Target, a transporter-associated domain-containing protein from a Gammaproteobacteria bacterium (possibly one domain of it): MDIMPQADGTFMLEGSMMIRDINRRIDWDLPTDGPKTLSGLILETAQSIPESNVGITIGPYRLETVLIKDNVVKMAKAERIELETDEEEEED

Starting binder, a nanobody: EVQLVESGGGLVQAGGSLGLSCSASGLIFSSSNMGWYRQAPGKQREFVARIRSSGSTEYADTVKGRFTISRDNAKNTVYLQMNSLKPEDTAVYYCSSLGEDTALYWGQGTLVTVSS

Computed backbone of the complex, before any changes:
């Protein structure tokens, strides 16, 4: 199962998922103008080669790798960071 | 097997120029994002430049305006033209590849030494 909601409101995501599919399925807005997959997005954003698991933040999203194997992020934990209000002055 | 082979490193005086190339095999080059990183002695490897399969480019602030990344998909080769070199640019330069979905691969590196 490539998206596994967790009891704490986070998601376990397979790194091979297309970012566009993630966005559609959990209603997120991860960037789609760069790498096509979650693994690619994480590895590119980190800008250094991790020898162990890493975490990155993109906008309101925190992504932490759980498993990196064969130079690929296989699994990552993803969380939307809460803002002060859940309403959104940000939507237009 | 993915192989990335850098070449073009050497000794150059400050203010000079040097062109690096990286030949790639074992991957689908036209759909790969290619890049250059560098590692000075005793320091962590740091990002220098990348060129995506779309052709769009990004540079570290420390090299903007001096370095140019380019690619030739027919030759499976990515290039880094380095101008106005400074002693701070001394490092081992590594080619990187991030394919479609994919693994991040590294070359063995080529040494660039910039003398003052």
């Amino acid at each position: 199962m490539d998206i596994m909601p967790q009891a704490d409101g986070t998601f376990m995501l397979e790194g091979s998922m297309m970012i566009r599919d993630i966005n559609r399925r959990i209603d997120w807005d991860l960037p789609t103008d760069g790498p096509k997959t979650l693994s690619g997005l994480i590895l590119e954003t980190a800008q250094s080669i991790p020898e162990s698991n890493v975490g990155i933040t993109i906008g309101p999203y925190r992504l932490e790798t759980v498993l990196i194997k064969d130079n690929v992020v296989k699994m990552a934990k993803a969380e939307r960071i809460e803002l002060e209000t859940d309403e959104e002055e940000e939507e237009d | 097997e993915v192989q990335l082979v850098e070449s073009g490193g050497g000794l150059v005086q400050a203010g000079g120029s040097l062109g690096l190339s990286c030949s790639a095999s074992g991957l689908i080059f036209s759909s790969s994002n290619m890049g250059w990183y560098r590692q000075a002695p005793g320091k962590q490897r740091e990002f220098v430049a990348r060129i995506r399969s779309s052709g769009s480019t990004e540079y570290a602030d420390t090299v903007k305006g001096r370095f140019t990344i380019s690619r030739d998909n027919a030759k499976n080769t990515v290039y880094l033209q380095m101008n106005s070199l400074k002693p701070e640019d001394t490092a081992v330069y590594y080619c990187s590849s991030l394919g479609e979905d994919t693994a991040l691969y590294w070359g063995q590196g080529t040494l660039v030494t910039v003398s003052s």

The site on the target comprises helical residues Ser39, Gly40, Leu43 and Glu44, strand residue Val72, and loop residues Asp33 to Thr37, Gln47 to Ile49 and Asn71. Each chain is numbered sequentially, not by an antibody scheme. All structures and binding outcomes here are computed, and none comes from an experiment.

Each mutant is built on and compared with the incumbent, the best design so far. Initially that is the starting nanobody, which cannot be placed reliably on the target.

## Ala103→Ser + Leu104→Tyr

These binder neighbours in CDR3 have no assignable contacts. With a hydroxyl added at one and an aromatic ring at the other, predicted affinity falls. The mutant also lacks a reliable pose, so the cause is unclear.

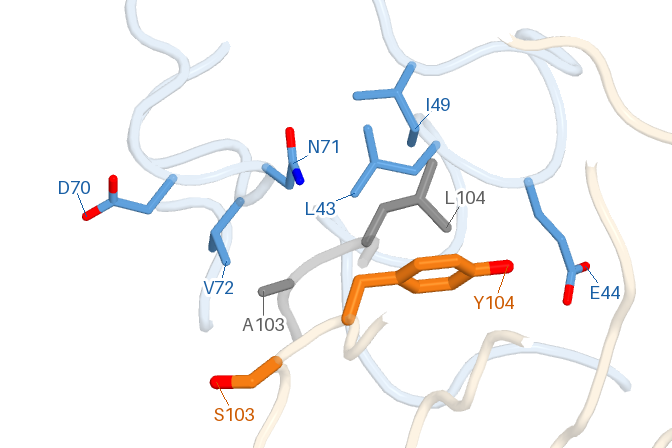
Ala103→Ser + Leu104→Tyr, with old side chains gray, new ones orange, and target residues, including Leu43, Ile49 and Asn71, blue. Here and below, any dashes link polar atoms that lie close in one sampled model; the text goes by what most predictions agree on, which may be fewer bonds.

## Arg50→Tyr

The binder's Arg50, in CDR2 and without a known partner, trades its positive charge for a ring. Predicted affinity falls, and no dependable contacts emerge to explain why.

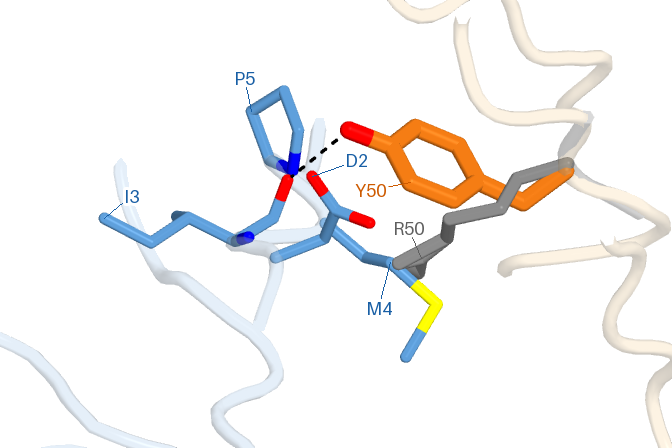
Arg50→Tyr near target Asp2 to Pro5, with the old binder laid onto the new pose.

## Arg50→His + Arg52→Tyr

Both CDR2 arginines, their contacts still undefined, give way to largely neutral rings. The result is a fall in predicted affinity. Losing positive charge may hurt against this acidic target, but the mutant's placement is too uncertain to confirm that.

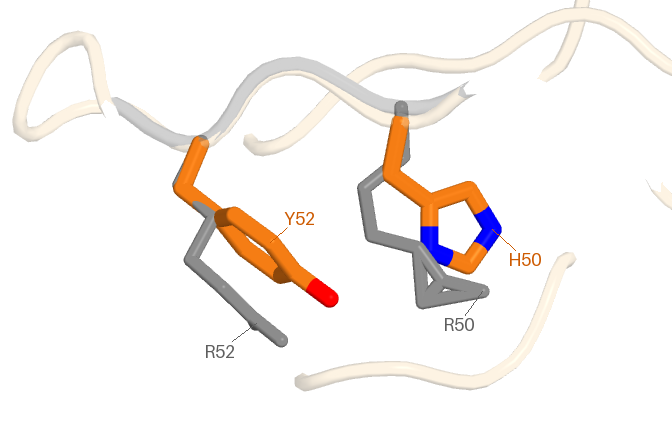
Arg50→His + Arg52→Tyr, with the old binder laid onto the new pose and no target residue close enough to draw.

## Leu98→Tyr + Asp101→Glu

Two CDR3 side chains with no established contacts grow larger, the second keeping its negative charge. Predicted affinity falls. The binding mode remains unresolved, and neither mutation can be singled out.

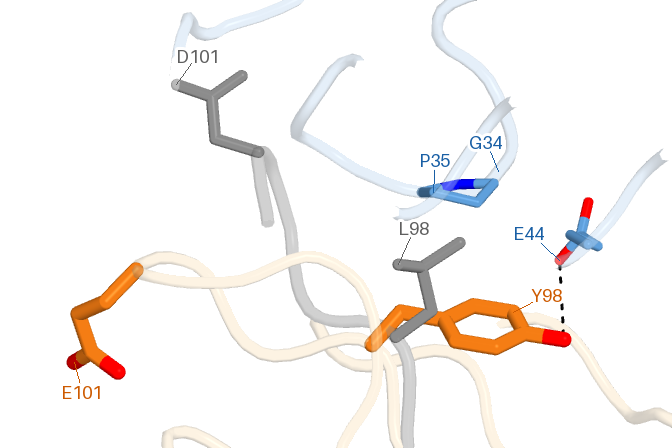
Leu98→Tyr + Asp101→Glu near target Gly34, Pro35 and Glu44, with the old binder laid onto the new pose.

## Glu58→Lys + Thr102→Gly

This mutant reverses a charge in CDR2 and removes a side chain in CDR3, at positions with no known partners. Predicted affinity rises sharply, and both mutations enter the incumbent.

A well-defined complex now appears. The backbone of binder Gly102 hydrogen-bonds to target Ser39, while binder Lys58 only grazes target Gln47. Glycine may let the loop approach the helix, and lysine may suit the target's overall negative charge, but their contributions cannot be separated.

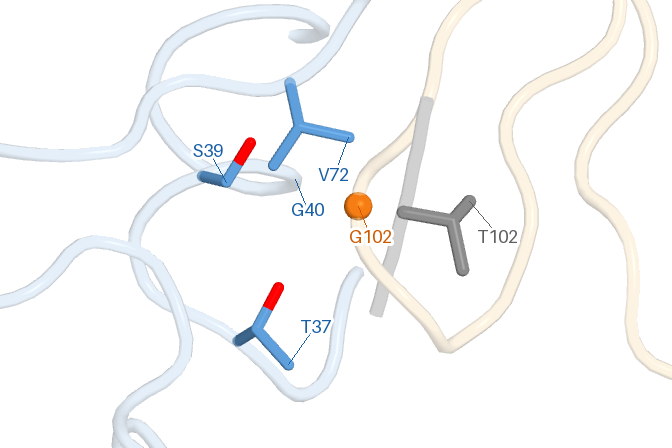
Thr102→Gly with target Thr37, Ser39, Gly40 and Val72.

## Leu98→Arg

In the incumbent, CDR3's Leu98 rests against target Gly40, Leu43 and Glu44. With arginine there, predicted affinity falls steeply. The defined pose is lost, probably because a long, charged side chain fits poorly on the nonpolar patch offered by the target's glycine and leucine, even with a glutamate nearby.

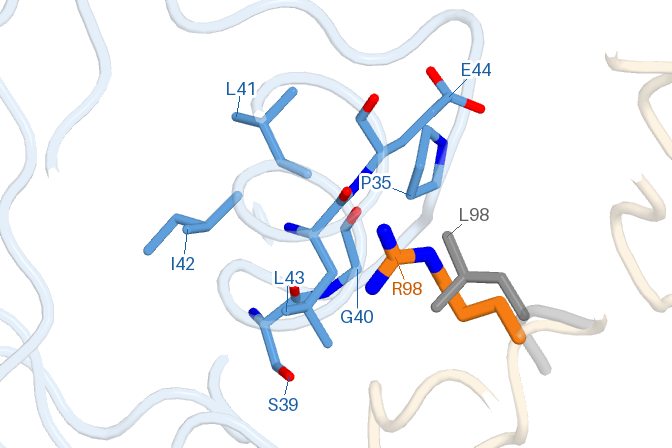
Leu98→Arg laid onto the earlier design's pose, with target Pro35 and Ser39 to Glu44.

## Ser32→Asn + Asn33→Ala

In CDR1, Ser32 makes no lasting contact, and Asn33 brushes target Pro35 and Glu44. Predicted affinity falls for this pair. Binder Asn32 finds no steady partner either, and Ala33 keeps only a faint contact with target Glu44. Removing a polar group beside that glutamate may be the cost, although either mutation could be responsible.

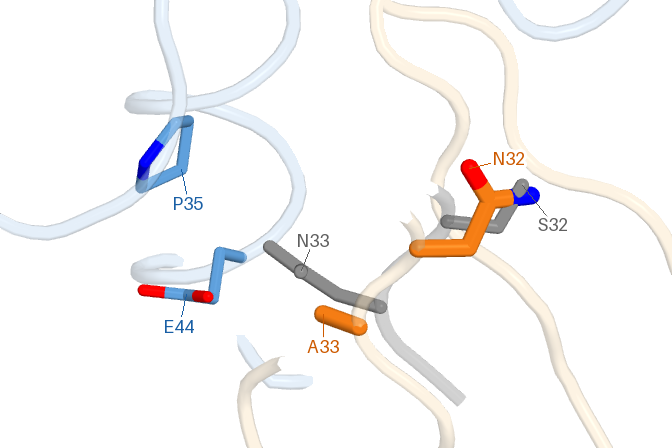
Ser32→Asn + Asn33→Ala with target Pro35 and Glu44.

## Tyr105→Pro

Tyr105, at the end of CDR3, lies against target Asn71. Proline brings a large fall in predicted affinity, and the binder no longer settles in a clear position. Likely causes are the loss of the ring's packing and the restriction proline places on the loop's backbone.

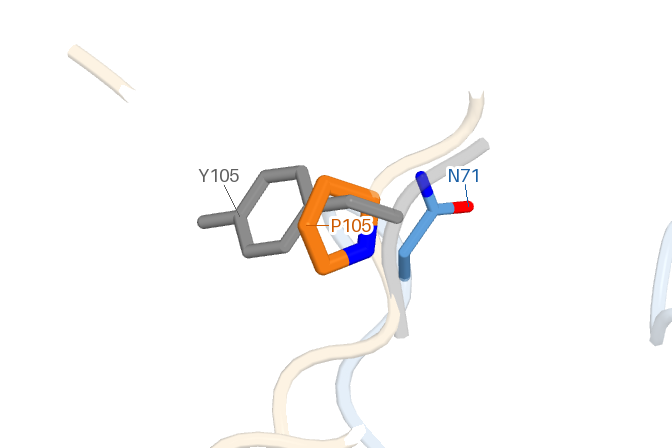
Tyr105→Pro with target Asn71.

## Gly99→Thr + Leu104→Met

In CDR3, Gly99 has no steady contact, while the Leu104 backbone hydrogen-bonds with target Asn71. Predicted affinity rises, making this mutant the incumbent.

Binder Met104 keeps the backbone-to-backbone bond with Asn71 and adds packing against target Leu43, plausibly because its longer, flexible side chain reaches that hydrophobic surface. Binder Thr99 gains no regular partner but could stiffen the loop, so the credit stays with the pair.

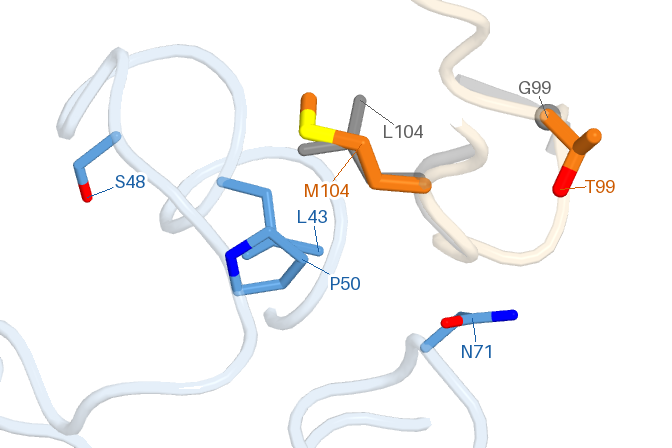
Gly99→Thr + Leu104→Met with target Leu43, Ser48, Pro50 and Asn71.

## Glu100→Ser + Asp101→Val

CDR3's Glu100 leans on target Lys36, and its neighbour Asp101 just reaches target Thr37. Predicted affinity is essentially unchanged, and the incumbent stays.

Binder Ser100 skims both target residues, and Val101 skims Thr37. A hydrogen bond that the incumbent makes from its Asn33 to target Glu44 also disappears. The two acidic side chains seem dispensable in this design.

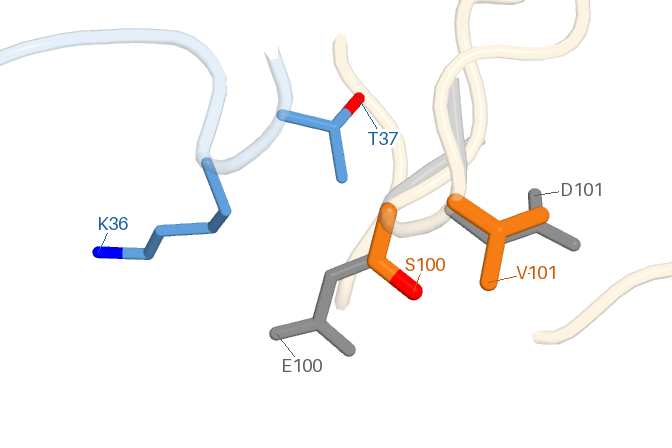
Glu100→Ser + Asp101→Val with target Lys36 and Thr37.

## Leu98→Thr + Ala103→Leu

Binder Leu98 covers target Gly40, Leu43 and Glu44, and binder Ala103 sits against target Asn71. Predicted affinity falls heavily, and no trustworthy pose remains. Threonine may cover too little of the helix, or the new leucine may crowd Asn71; this mutant cannot distinguish the two.

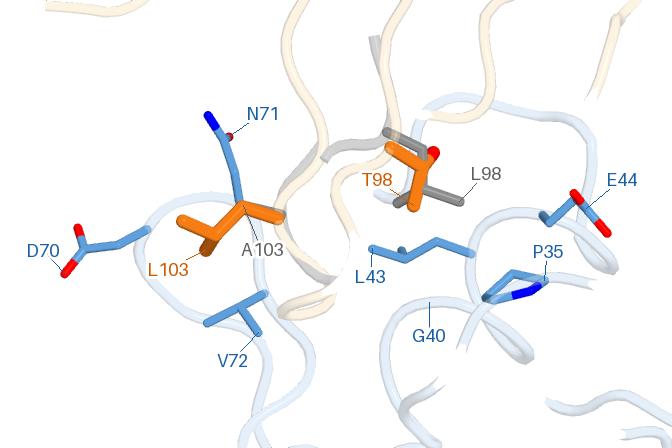
Leu98→Thr + Ala103→Leu with target residues including Gly40, Leu43, Glu44 and Asn71.

## Arg52→Phe + Leu98→Asn

Binder Arg52 forms a salt bridge with target Glu44 and contacts target Gly34, while binder Leu98 lies on the helix. Replacing both makes predicted affinity fall a long way.

Phe52 packs against target Asp33 and Gly34 but cannot form a salt bridge. Asn98 meets target Pro35 and Gly40 and hydrogen-bonds to the Gly40 backbone, giving up Leu43 and Glu44. Elsewhere, binder Arg50 and Met104 gain packing against target Glu44, as does binder Trp106 against target Ser48. Binder Asn33 loses its bond to Glu44, and binder Phe47 leaves target Gln47. The new contacts apparently cannot make up for the lost charge pairing and hydrophobic cover.

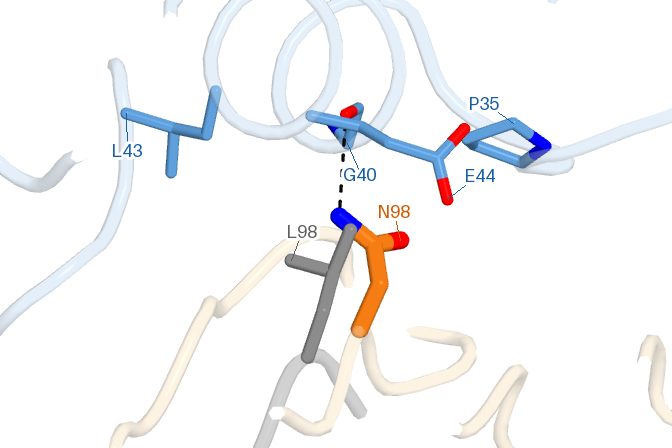
Leu98→Asn with target Pro35, Gly40, Leu43 and Glu44.

## Leu98→Thr

Binder Leu98, which spans target Gly40, Leu43 and Glu44, now becomes threonine with no accompanying mutation. Predicted affinity falls sharply.

Thr98 reaches only Gly40, and the salt bridge from binder Arg50 to target Glu44 is lost. This mutation alone thus suffices for a large loss. Leucine's longer nonpolar side chain probably both covers the helix and helps hold the neighbouring charges together.

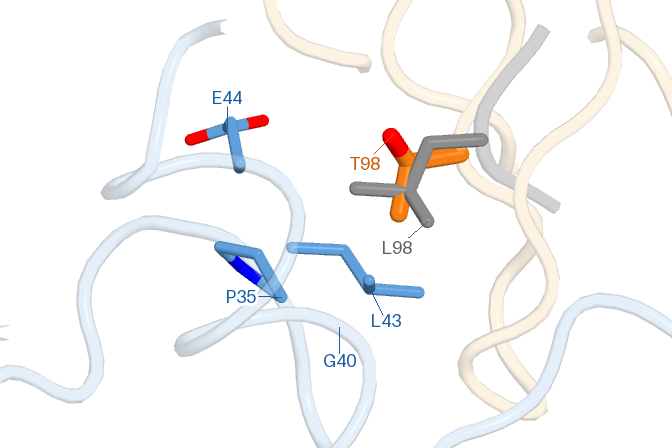
Leu98→Thr with target Pro35, Gly40, Leu43 and Glu44.

## Asn33→Ile + Leu98→Ser

Binder Asn33 hydrogen-bonds to target Glu44, one of the helical residues under binder Leu98. The fall in predicted affinity is large, and the mutant cannot be positioned with confidence. Isoleucine's side chain cannot make that bond, and serine is smaller still than threonine, so both mutations may contribute.

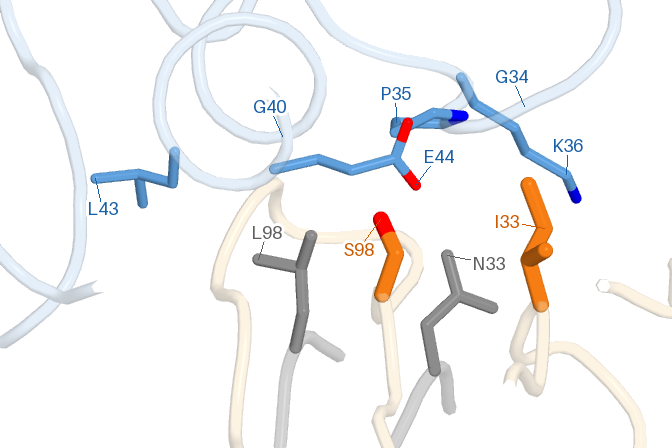
Asn33→Ile + Leu98→Ser with target residues including Pro35, Gly40, Leu43 and Glu44.

## Lys58→His + Gly102→Tyr

Binder Lys58 has only marginal contact with target Gln47, whereas binder Gly102 bonds through its backbone to target Ser39. Predicted affinity falls steeply, and the complex loses its definition. A bulky ring may keep CDR3 away from the helix, though reduced positive charge at position 58 could also matter.

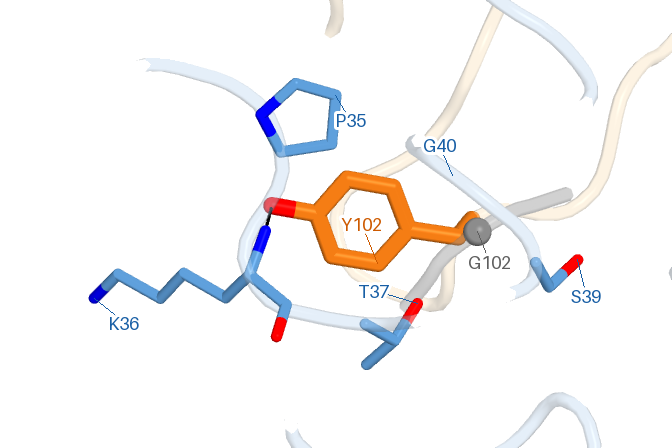
Gly102→Tyr with target Pro35, Lys36, Thr37, Ser39 and Gly40.

## Asn33→Glu

An acid replaces the CDR1 amide that hydrogen-bonds to target Glu44. Predicted affinity rises, and the mutant takes over as incumbent.

Binder Glu33 packs against Glu44, putting like charges close together, so its direct contacts do not explain the gain. The binder's Arg50 and Arg52, both paired with Glu44, might offset the repulsion.

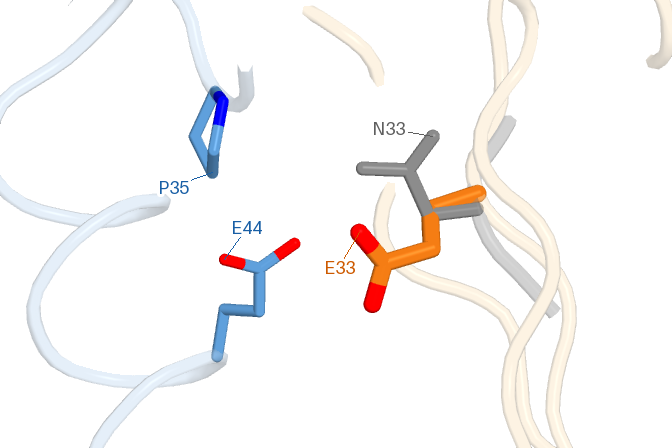
Asn33→Glu with target Pro35 and Glu44.

## The resulting design

The best design overall carries Asn33→Glu + Glu58→Lys + Gly99→Thr + Thr102→Gly + Leu104→Met. Its interface is modelled with confidence, and its predicted affinity is far above that of the starting nanobody.

Final sequence: EVQLVESGGGLVQAGGSLGLSCSASGLIFSSSEMGWYRQAPGKQREFVARIRSSGSTKYADTVKGRFTISRDNAKNTVYLQMNSLKPEDTAVYYCSSLTEDGAMYWGQGTLVTVSS

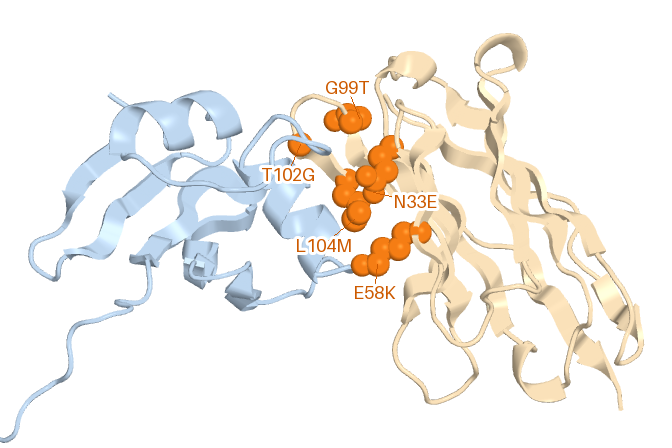
The whole final complex, with the target pale blue, the binder pale orange, and side chains that differ from the start as orange spheres.

## What this target wants

The predictions favor a CDR3 that lays nonpolar side chains on the target helix. The clearest case is binder Leu98, over target Gly40, Leu43 and Glu44. Binder Met104 extends the cover across target Leu43 and Ile49, and its backbone bonds to target Asn71, against which binder Ala103 and Tyr105 also pack. Glycine at binder position 102 offers a backbone bond to target Ser39. Gly102 and Met104 are supported only alongside their partner mutations, Lys58 and Thr99 respectively.

Around this core, the predictions favor complementary charge. Binder Arg50 and Arg52 form salt bridges with target Glu44, and Arg52 also with target Asp33. Glutamate at binder position 33 is a favored but unexplained exception. Binder Glu100 pairs with target Lys36, although positions 100 and 101 appear tolerant of change. The framework aromatics Tyr37 and Phe47 rest on target Gln47 and are untested.

The predictions argue against polar or charged replacements for binder Leu98, proline at 105 and aromatic replacements for the CDR2 arginines. On the weaker evidence of paired mutations, they also disfavor bulk at 102 or 103.